Biochemist: How does a small protein grip a site that mixes aromatic rings, charged side chains and long stretches of loop? The target is the molybdopterin synthase catalytic subunit from Verrucomicrobiota, and our minibinder has 90 residues.

Target sequence: MSVGISVSLIDGPLERPRISFPLEGATGVIVEFFGVVRGCERGRSIVALDYEAYRAMAQKELERIAEEVGDRGLCHELVLIHRIGRVPVGEPSLYLRVSAERRGTAFRIAEEVIRRLKTDVPIWKAAVDAEADPKAAETVRESGSSRFRAPS

Starting binder: DENFSPKQEELLMLGWKYAKGNGGKLTEKQIQDLIDKSKDLLTPKQLNELVSELNRLPVYSDGTFKAKHAFDVFYQVFQKADEEEKKALQ

Folding the sequences together gives this model.
């Protein structure tokens, strides 16, 4: 059976992909997961998370994870959407849908995909503090330094 | 297109793992390690260009670098190297 894998990185608001019924007769469960941006980061109020990625690398790694975990794990469909750019508090930055014959398979795949996503996919995130100046991160700048050398 | 060779991808992933473990920052040693590992991916001229561009990066007061700034340099140098290789085959 061919596995329906869809992986995308998007720049706009994440909307839940439609689920079209009826499903194929062998599919008994759909699991949906939303990663939602919370309003607190280590005791400070935030207003957003900024996500950055090298899109081709992130896409390739997400596709590899989806194939290794989803296809080998016998999912019927896997839909993964990760938002890039500024994601306000309360909005989802990640959507994952996994369908399979049985719930144990679907939950196991969903959990493992999320674990691998957080450890193996090069997507940066940075908090946008409610009180912080957006440019306030650097204290010293130097240019023309000879800190680095080419190896012989 | 933004295709990297498997070895280029491995290097960029290593850099990301360094930065992930350090709040999106790289130490001087980590950047030098990435330079050293680029030796087999670049000509000596291209490697010197990489070093020159990295020596222009701003630095935080604690001596660390914003990882994204360093990665943009590696990214640009690898893309340029790939284009030069393609032209040499024509």
């Amino acid at each position: 059976m061919s596995v329906g894998i869809s992986v995308s990185l998007i720049d706009g608001p994440l909307e839940r992909p439609r689920i079209s019924f009826p499903l194929e007769g062998a599919t008994g469960v759909i699991v949906e997961f939303f990663g939602v941006v919370r309003g607190c980061e280590r005791g400070r109020s935030i207003v957003a998370l900024d996500y950055e990625a090298y899109r081709a690398m992130a896409q390739k790694e997400l596709e590899r994870i989806a194939e290794e975990v989803g296809d080998r794990g016998l999912c019927h469909e896997l839909v993964l959407i990760h938002r890039i750019g500024r994601v306000p508090v309360g909005e989802p930055s990640l959507y994952l849908r996994v369908s399979a014959e049985r719930r144990g398979t679907a939950f196991r795949i969903a959990e493992e995909v999320i674990r691998r996503l957080k450890t193996d996919v090069p997507i940066w995130k940075a908090a946008v503090d409610a009180e912080a100046d957006p440019k306030a991160a650097e204290t010293v700048r130097e240019s023309g330094s000879s800190r680095f050398r080419a190896p012989s | 297109d933004e295709n990297f060779s498997p070895k280029q991808e491995e290097l960029l992933m290593l850099g990301w793992k360094y930065a992930k473990g350090n709040g999106g920052k790289l130490t001087e040693k980590q950047i030098q390690d990435l330079i050293d590992k680029s030796k087999d991916l670049l000509t000596p001229k291209q490697l010197n260009e990489l070093v020159s561009e990295l020596n222009r990066l701003p630095v935080y007061s604690d001596g660390t670098f914003k990882a994204k700034h360093a990665f943009d340099v590696f990214y640009q140098v690898f893309q340029k190297a790939d284009e030069e290789e393609k032209k040499a085959l024509q």

Structural biologist: It has to cover greasy surfaces while giving polar groups partners in place of water. All the structures and outcomes here are computed, not measured.

Biochemist: The start is our working design. Its Leu12 rests against target Met57, and its Asp72 hydrogen-bonds to target Tyr54. Should I prioritize Leu12Trp + Asp72Met?

Structural biologist: No, predicted binding falls sharply. This candidate has no reliable placement on the target. Tryptophan may crowd the interface, and methionine cannot match aspartate's hydrogen bonding, but either replacement could be responsible.

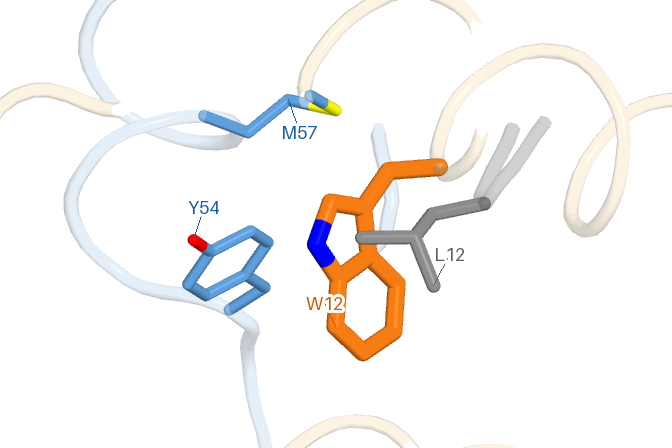
Leu12Trp near target Tyr54 and Met57, with the old side chain gray, the new one orange and target residues blue. The close-ups each come from a single predicted structure, whose polar contacts are dashed; the discussion ignores those that don't recur across predictions.

Biochemist: Binder Leu47 touches target Ala150 and Pro151, while binder Tyr60 lies against target Glu138. Can Leu47Val + Tyr60Leu out-bind the working design?

Structural biologist: No, the prediction is a tie. Leucine keeps tyrosine's contact, and the shorter valine reaches only target Ala150, suggesting that its missing proline contact matters little.

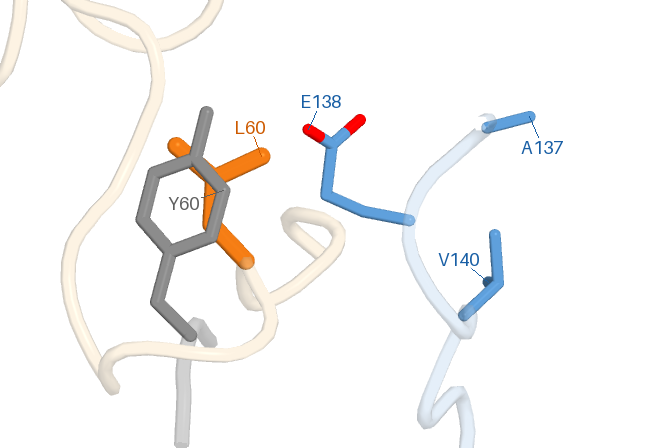
Tyr60Leu beside target Ala137, Glu138 and Val140.

Biochemist: Binder Ile31 and Phe65 both meet target Phe148, and Phe65 also touches target Arg147. Is Ile31Val + Phe65Ile a gain or a loss?

Structural biologist: Seemingly a wash, as modelled. Both still touch target Phe148. Target Arg147 loses its contact at binder position 65 but hydrogen-bonds to the binder's Gly63 backbone. Smaller hydrophobic residues apparently suffice here.

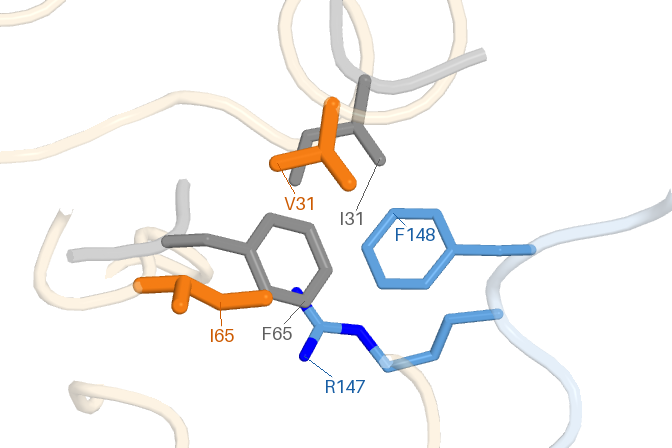
Ile31Val + Phe65Ile with target Arg147 and Phe148.

Biochemist: Binder Glu2 grazes target Ala56, and binder Tyr60 still meets target Glu138. Is Glu2Arg + Tyr60Glu harmful or helpful?

Structural biologist: Roughly neutral in the prediction. Neither new residue keeps a steady target contact, so these two loop side chains probably contribute little.

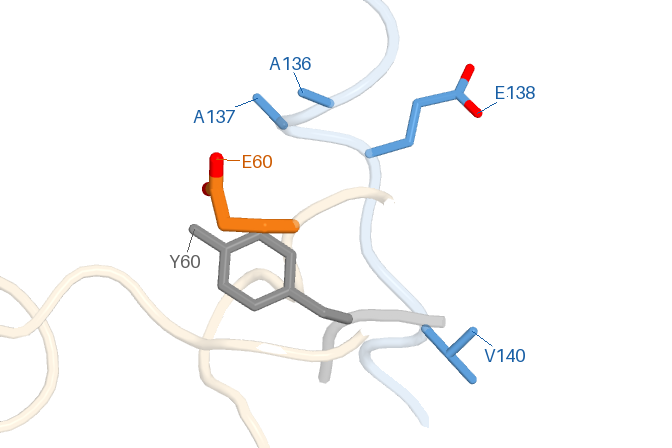
Tyr60Glu near target Ala137, Glu138 and Val140.

Biochemist: In the binder's first helix, Lys20 hydrogen-bonds to the backbone of target Lys118. Should I prioritize Lys20Thr + Tyr60Val, which also changes that same tyrosine?

Structural biologist: No particular reason to; predicted binding is about the same. Threonine has no lasting contact, and valine just brushes target Val140. The lysine's bond looks dispensable in this setting.

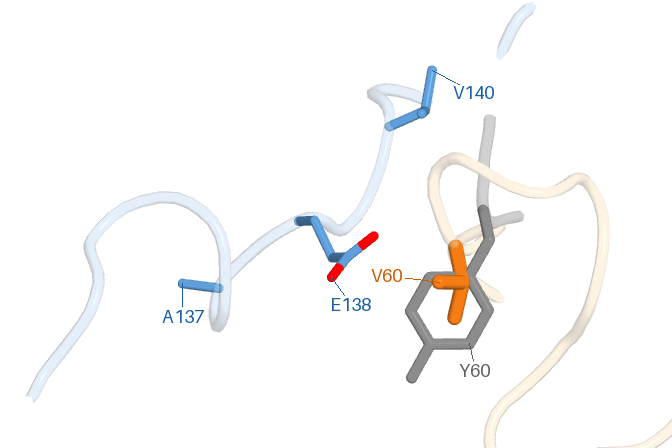
Tyr60Val near target Ala137, Glu138 and Val140.

Biochemist: Binder Glu28, in helix two, forms a salt bridge with target Arg147 and touches target Phe148. Binder Val59 skims the target loop around Val140. Can Glu28Gln + Val59Ala out-bind the working design?

Structural biologist: No, they are predicted to tie. Glutamine keeps the packing and hydrogen-bonds to the target's Arg147 backbone, perhaps offsetting the lost salt bridge. Alanine's contacts remain faint.

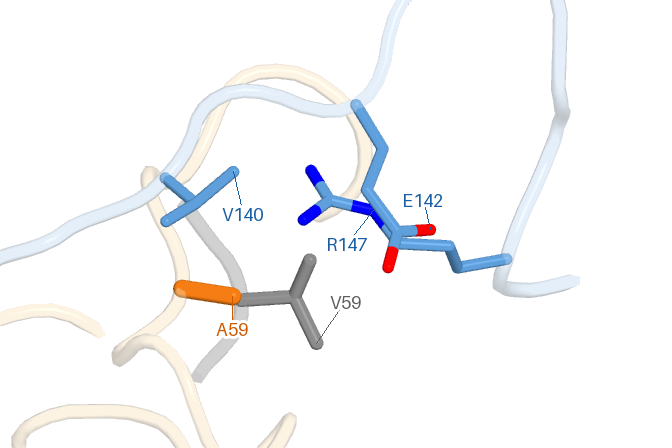
Val59Ala with target Val140, Glu142 and Arg147.

Biochemist: Neither Gly24, in a binder loop, nor Ala67, in its fourth helix, steadily touches the target. Is Gly24Glu + Ala67Gly a gain or a loss?

Structural biologist: A predicted gain, and both enter the working design. Glu24 lies against target Trp124, which Gly67 grazes. Elsewhere, binder Lys17 gains a salt bridge to target Asp120, and binder Phe71 reaches target Met57. Glutamate's methylene groups may cover the ring while glycine makes room, though their contributions cannot be separated.

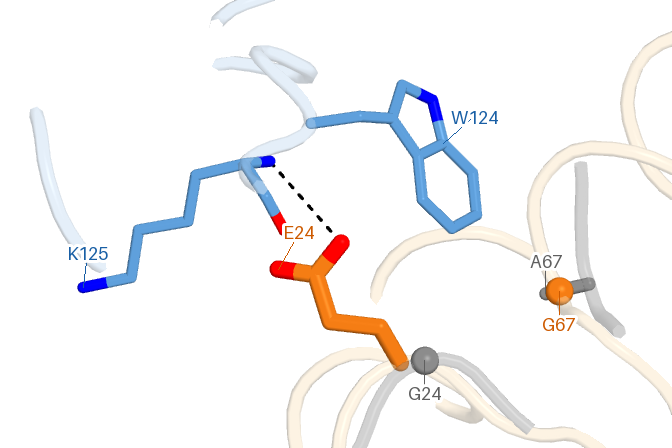
Gly24Glu + Ala67Gly beside target Trp124 and Lys125.

Biochemist: Binder Ala19 now sits against target Trp124, and binder Tyr60 brushes target Glu138 and Thr139. Is Ala19Met + Tyr60Gln harmful or helpful?

Structural biologist: Very harmful, by prediction. Methionine still touches the ring, while glutamine has no steady partner. Since earlier candidates tolerate changes at binder position 60, I suspect methionine's bulk, although the contacts don't establish that.

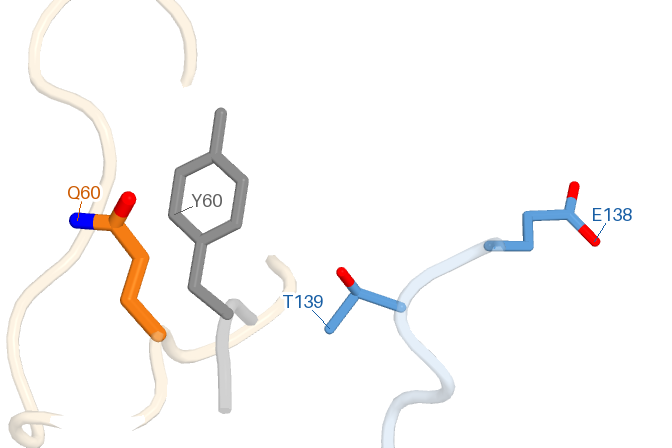
Tyr60Gln near target Glu138 and Thr139.

Biochemist: Binder Glu28 still pairs with target Arg147 and touches target Phe148. Should I prioritize Glu28Trp?

Structural biologist: There's no particular reason; expected binding hardly moves. Tryptophan rests against both residues, so packing may compensate for the lost charge pair.

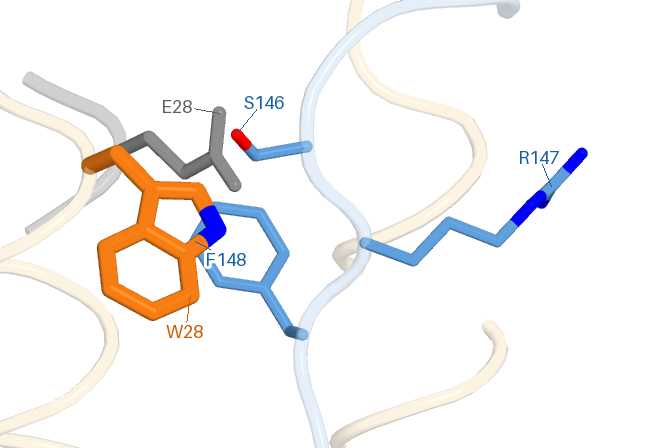
Glu28Trp with target Ser146, Arg147 and Phe148.

Biochemist: Binder Lys17, in helix one, has that salt bridge to target Asp120. Can Lys17Arg out-bind the working design?

Structural biologist: Yes, it is predicted to, and it carries forward. Yet arginine loses the bridge and only grazes target Thr119, so the contacts don't explain the improvement.

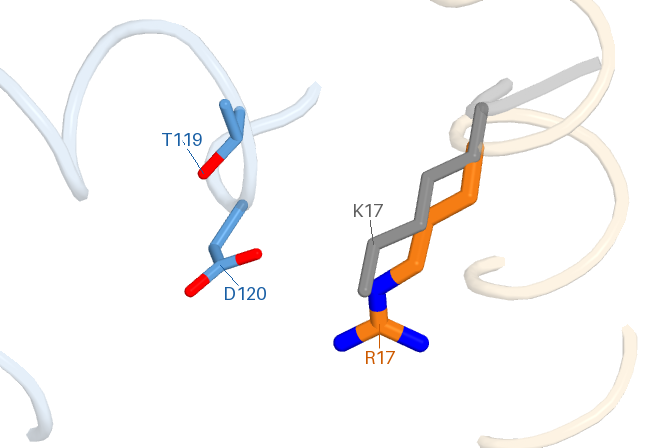
Lys17Arg near target Thr119 and Asp120.

Biochemist: Binder Gly67 lightly touches target Trp124. Is Gly67Met a gain or a loss?

Structural biologist: A large predicted loss. Methionine presses against the ring, but binder Ala19 loses that contact, and binder Trp16 and Phe71 lose target Ile123 and Met57, respectively. A long side chain here probably pushes its neighbours out of position.

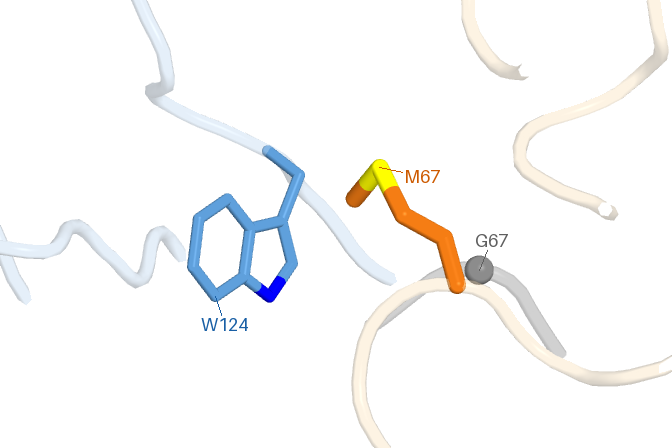
Gly67Met beside target Trp124.

Biochemist: Binder Trp16, in helix one, covers target Val121 through Trp124 and hydrogen-bonds to the target's Thr119 backbone. Binder Glu2 still grazes target Ala56. Is Glu2Ala + Trp16Val harmful or helpful?

Structural biologist: Helpful, as computed, so both join the working design. Alanine has no steady contact, and valine touches just target Val121 and Pro122. Binder Arg17 now meets target Asp120, while binder Lys20 touches target Thr119 and moves its hydrogen bond from the target's Lys118 backbone to that of Ile123. Valine may let the helix settle better, but no candidate isolates it.

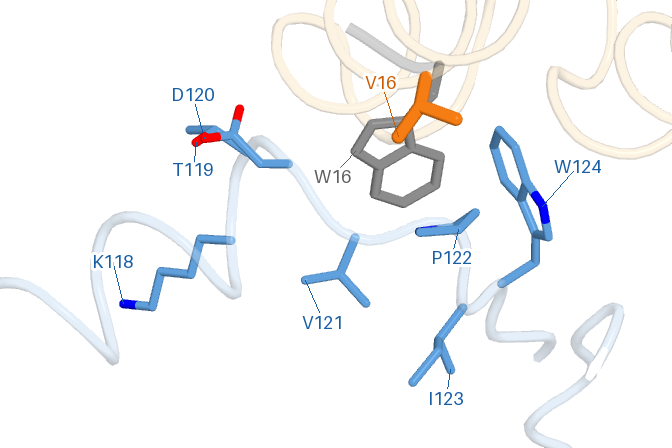
Trp16Val along target Lys118 through Trp124.

Biochemist: Binder Glu24 touches target Trp124 and hydrogen-bonds to the target's Lys125 backbone. Ser61, in a binder loop, bonds backbone to backbone with target Glu138. Should I prioritize Glu24Gly + Ser61Lys?

Structural biologist: No, deprioritize it; predicted binding falls. Glycine loses both contacts, and lysine merely brushes target Glu138, without the backbone bond. That fits a useful role for Glu24, though either loss could matter.

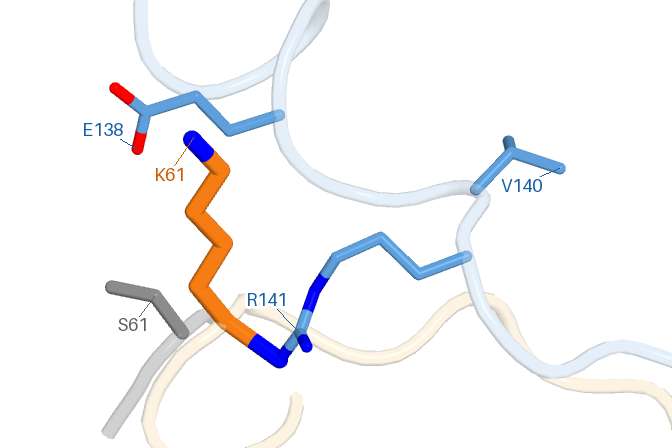
Ser61Lys near target Glu138, Val140 and Arg141.

Biochemist: Binder Asp36, in helix two, just reaches target Pro151. Can Asp36Lys out-bind the working design?

Structural biologist: No, it ties in the prediction. Lysine makes the same glancing contact, suggesting that charge matters little at this edge.

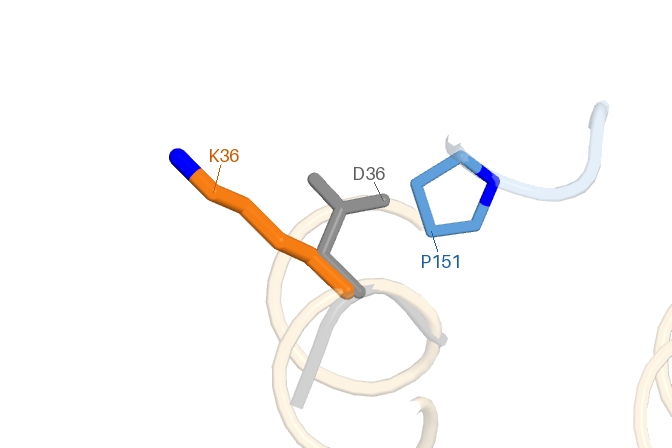
Asp36Lys beside target Pro151.

Biochemist: Binder Lys20 engages target Thr119 and the Ile123 backbone, while binder Phe65 lies against target Arg147 and Phe148. Is Lys20Glu + Phe65Tyr a gain or a loss?

Structural biologist: Seemingly a heavy loss in predicted binding, with no trustworthy bound arrangement. Glutamate cannot donate lysine's hydrogen bond and might repel target Asp120, which the earlier, neutral threonine would not. Tyrosine's hydroxyl could also be costly to bury.

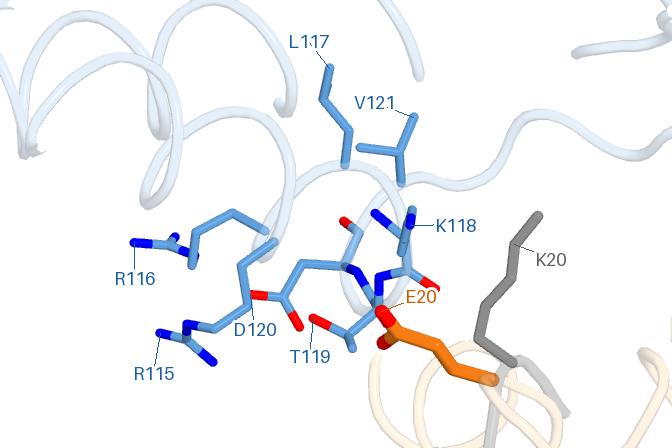
Lys20Glu, laid onto the earlier design's pose, near target Lys118, Thr119 and Asp120.

Biochemist: Which candidate is best overall?

Structural biologist: The one carrying Glu2Ala + Trp16Val + Lys17Arg + Gly24Glu + Ala67Gly. Its predicted binding is far better than the start's, and its interface is confidently modelled.

Final binder: DANFSPKQEELLMLGVRYAKGNGEKLTEKQIQDLIDKSKDLLTPKQLNELVSELNRLPVYSDGTFKGKHAFDVFYQVFQKADEEEKKALQ

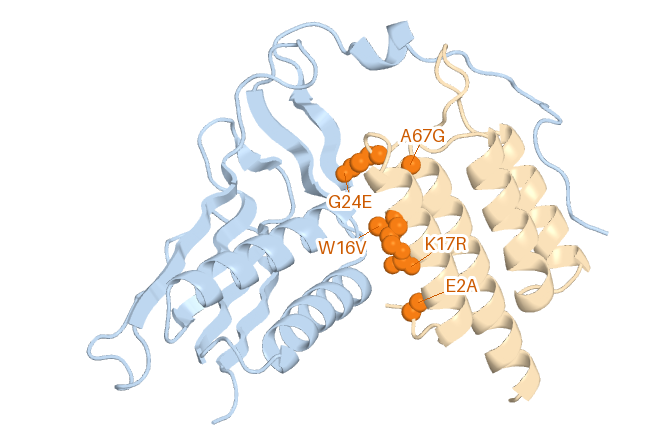
The whole final complex, with the target pale blue, the binder pale orange and side chains that differ from the start as orange spheres.

Biochemist: What does this target want from a binder?

Structural biologist: The predictions favor close packing around its aromatic residues. Target Phe148 is surrounded by hydrophobic binder residues 31, 35, 51, 54 and 65, with binder Asn55 bonding to its backbone. Target Tyr54 and Met57 are covered by binder Leu12, Met13, Phe71 and Tyr75, with binder Asp72 supplying a hydrogen bond. Many of these positions are never varied, so their importance is inferred from contacts.

Along target Thr119 through Trp124, the favored binder combines Val16 and Arg17 with small residues at 19 and 67, while its Lys20 and Glu24 hydrogen-bond to the target backbone. Binder positions 2, 28, 36 and 60 look tolerant. The predictions argue against bulk at binder position 67. Less certainly, because the replacements come in pairs, they disfavor bulk at 12 or 19, negative charge at 20, tyrosine at 65, and losing the hydrogen bonds at 24, 61 or 72.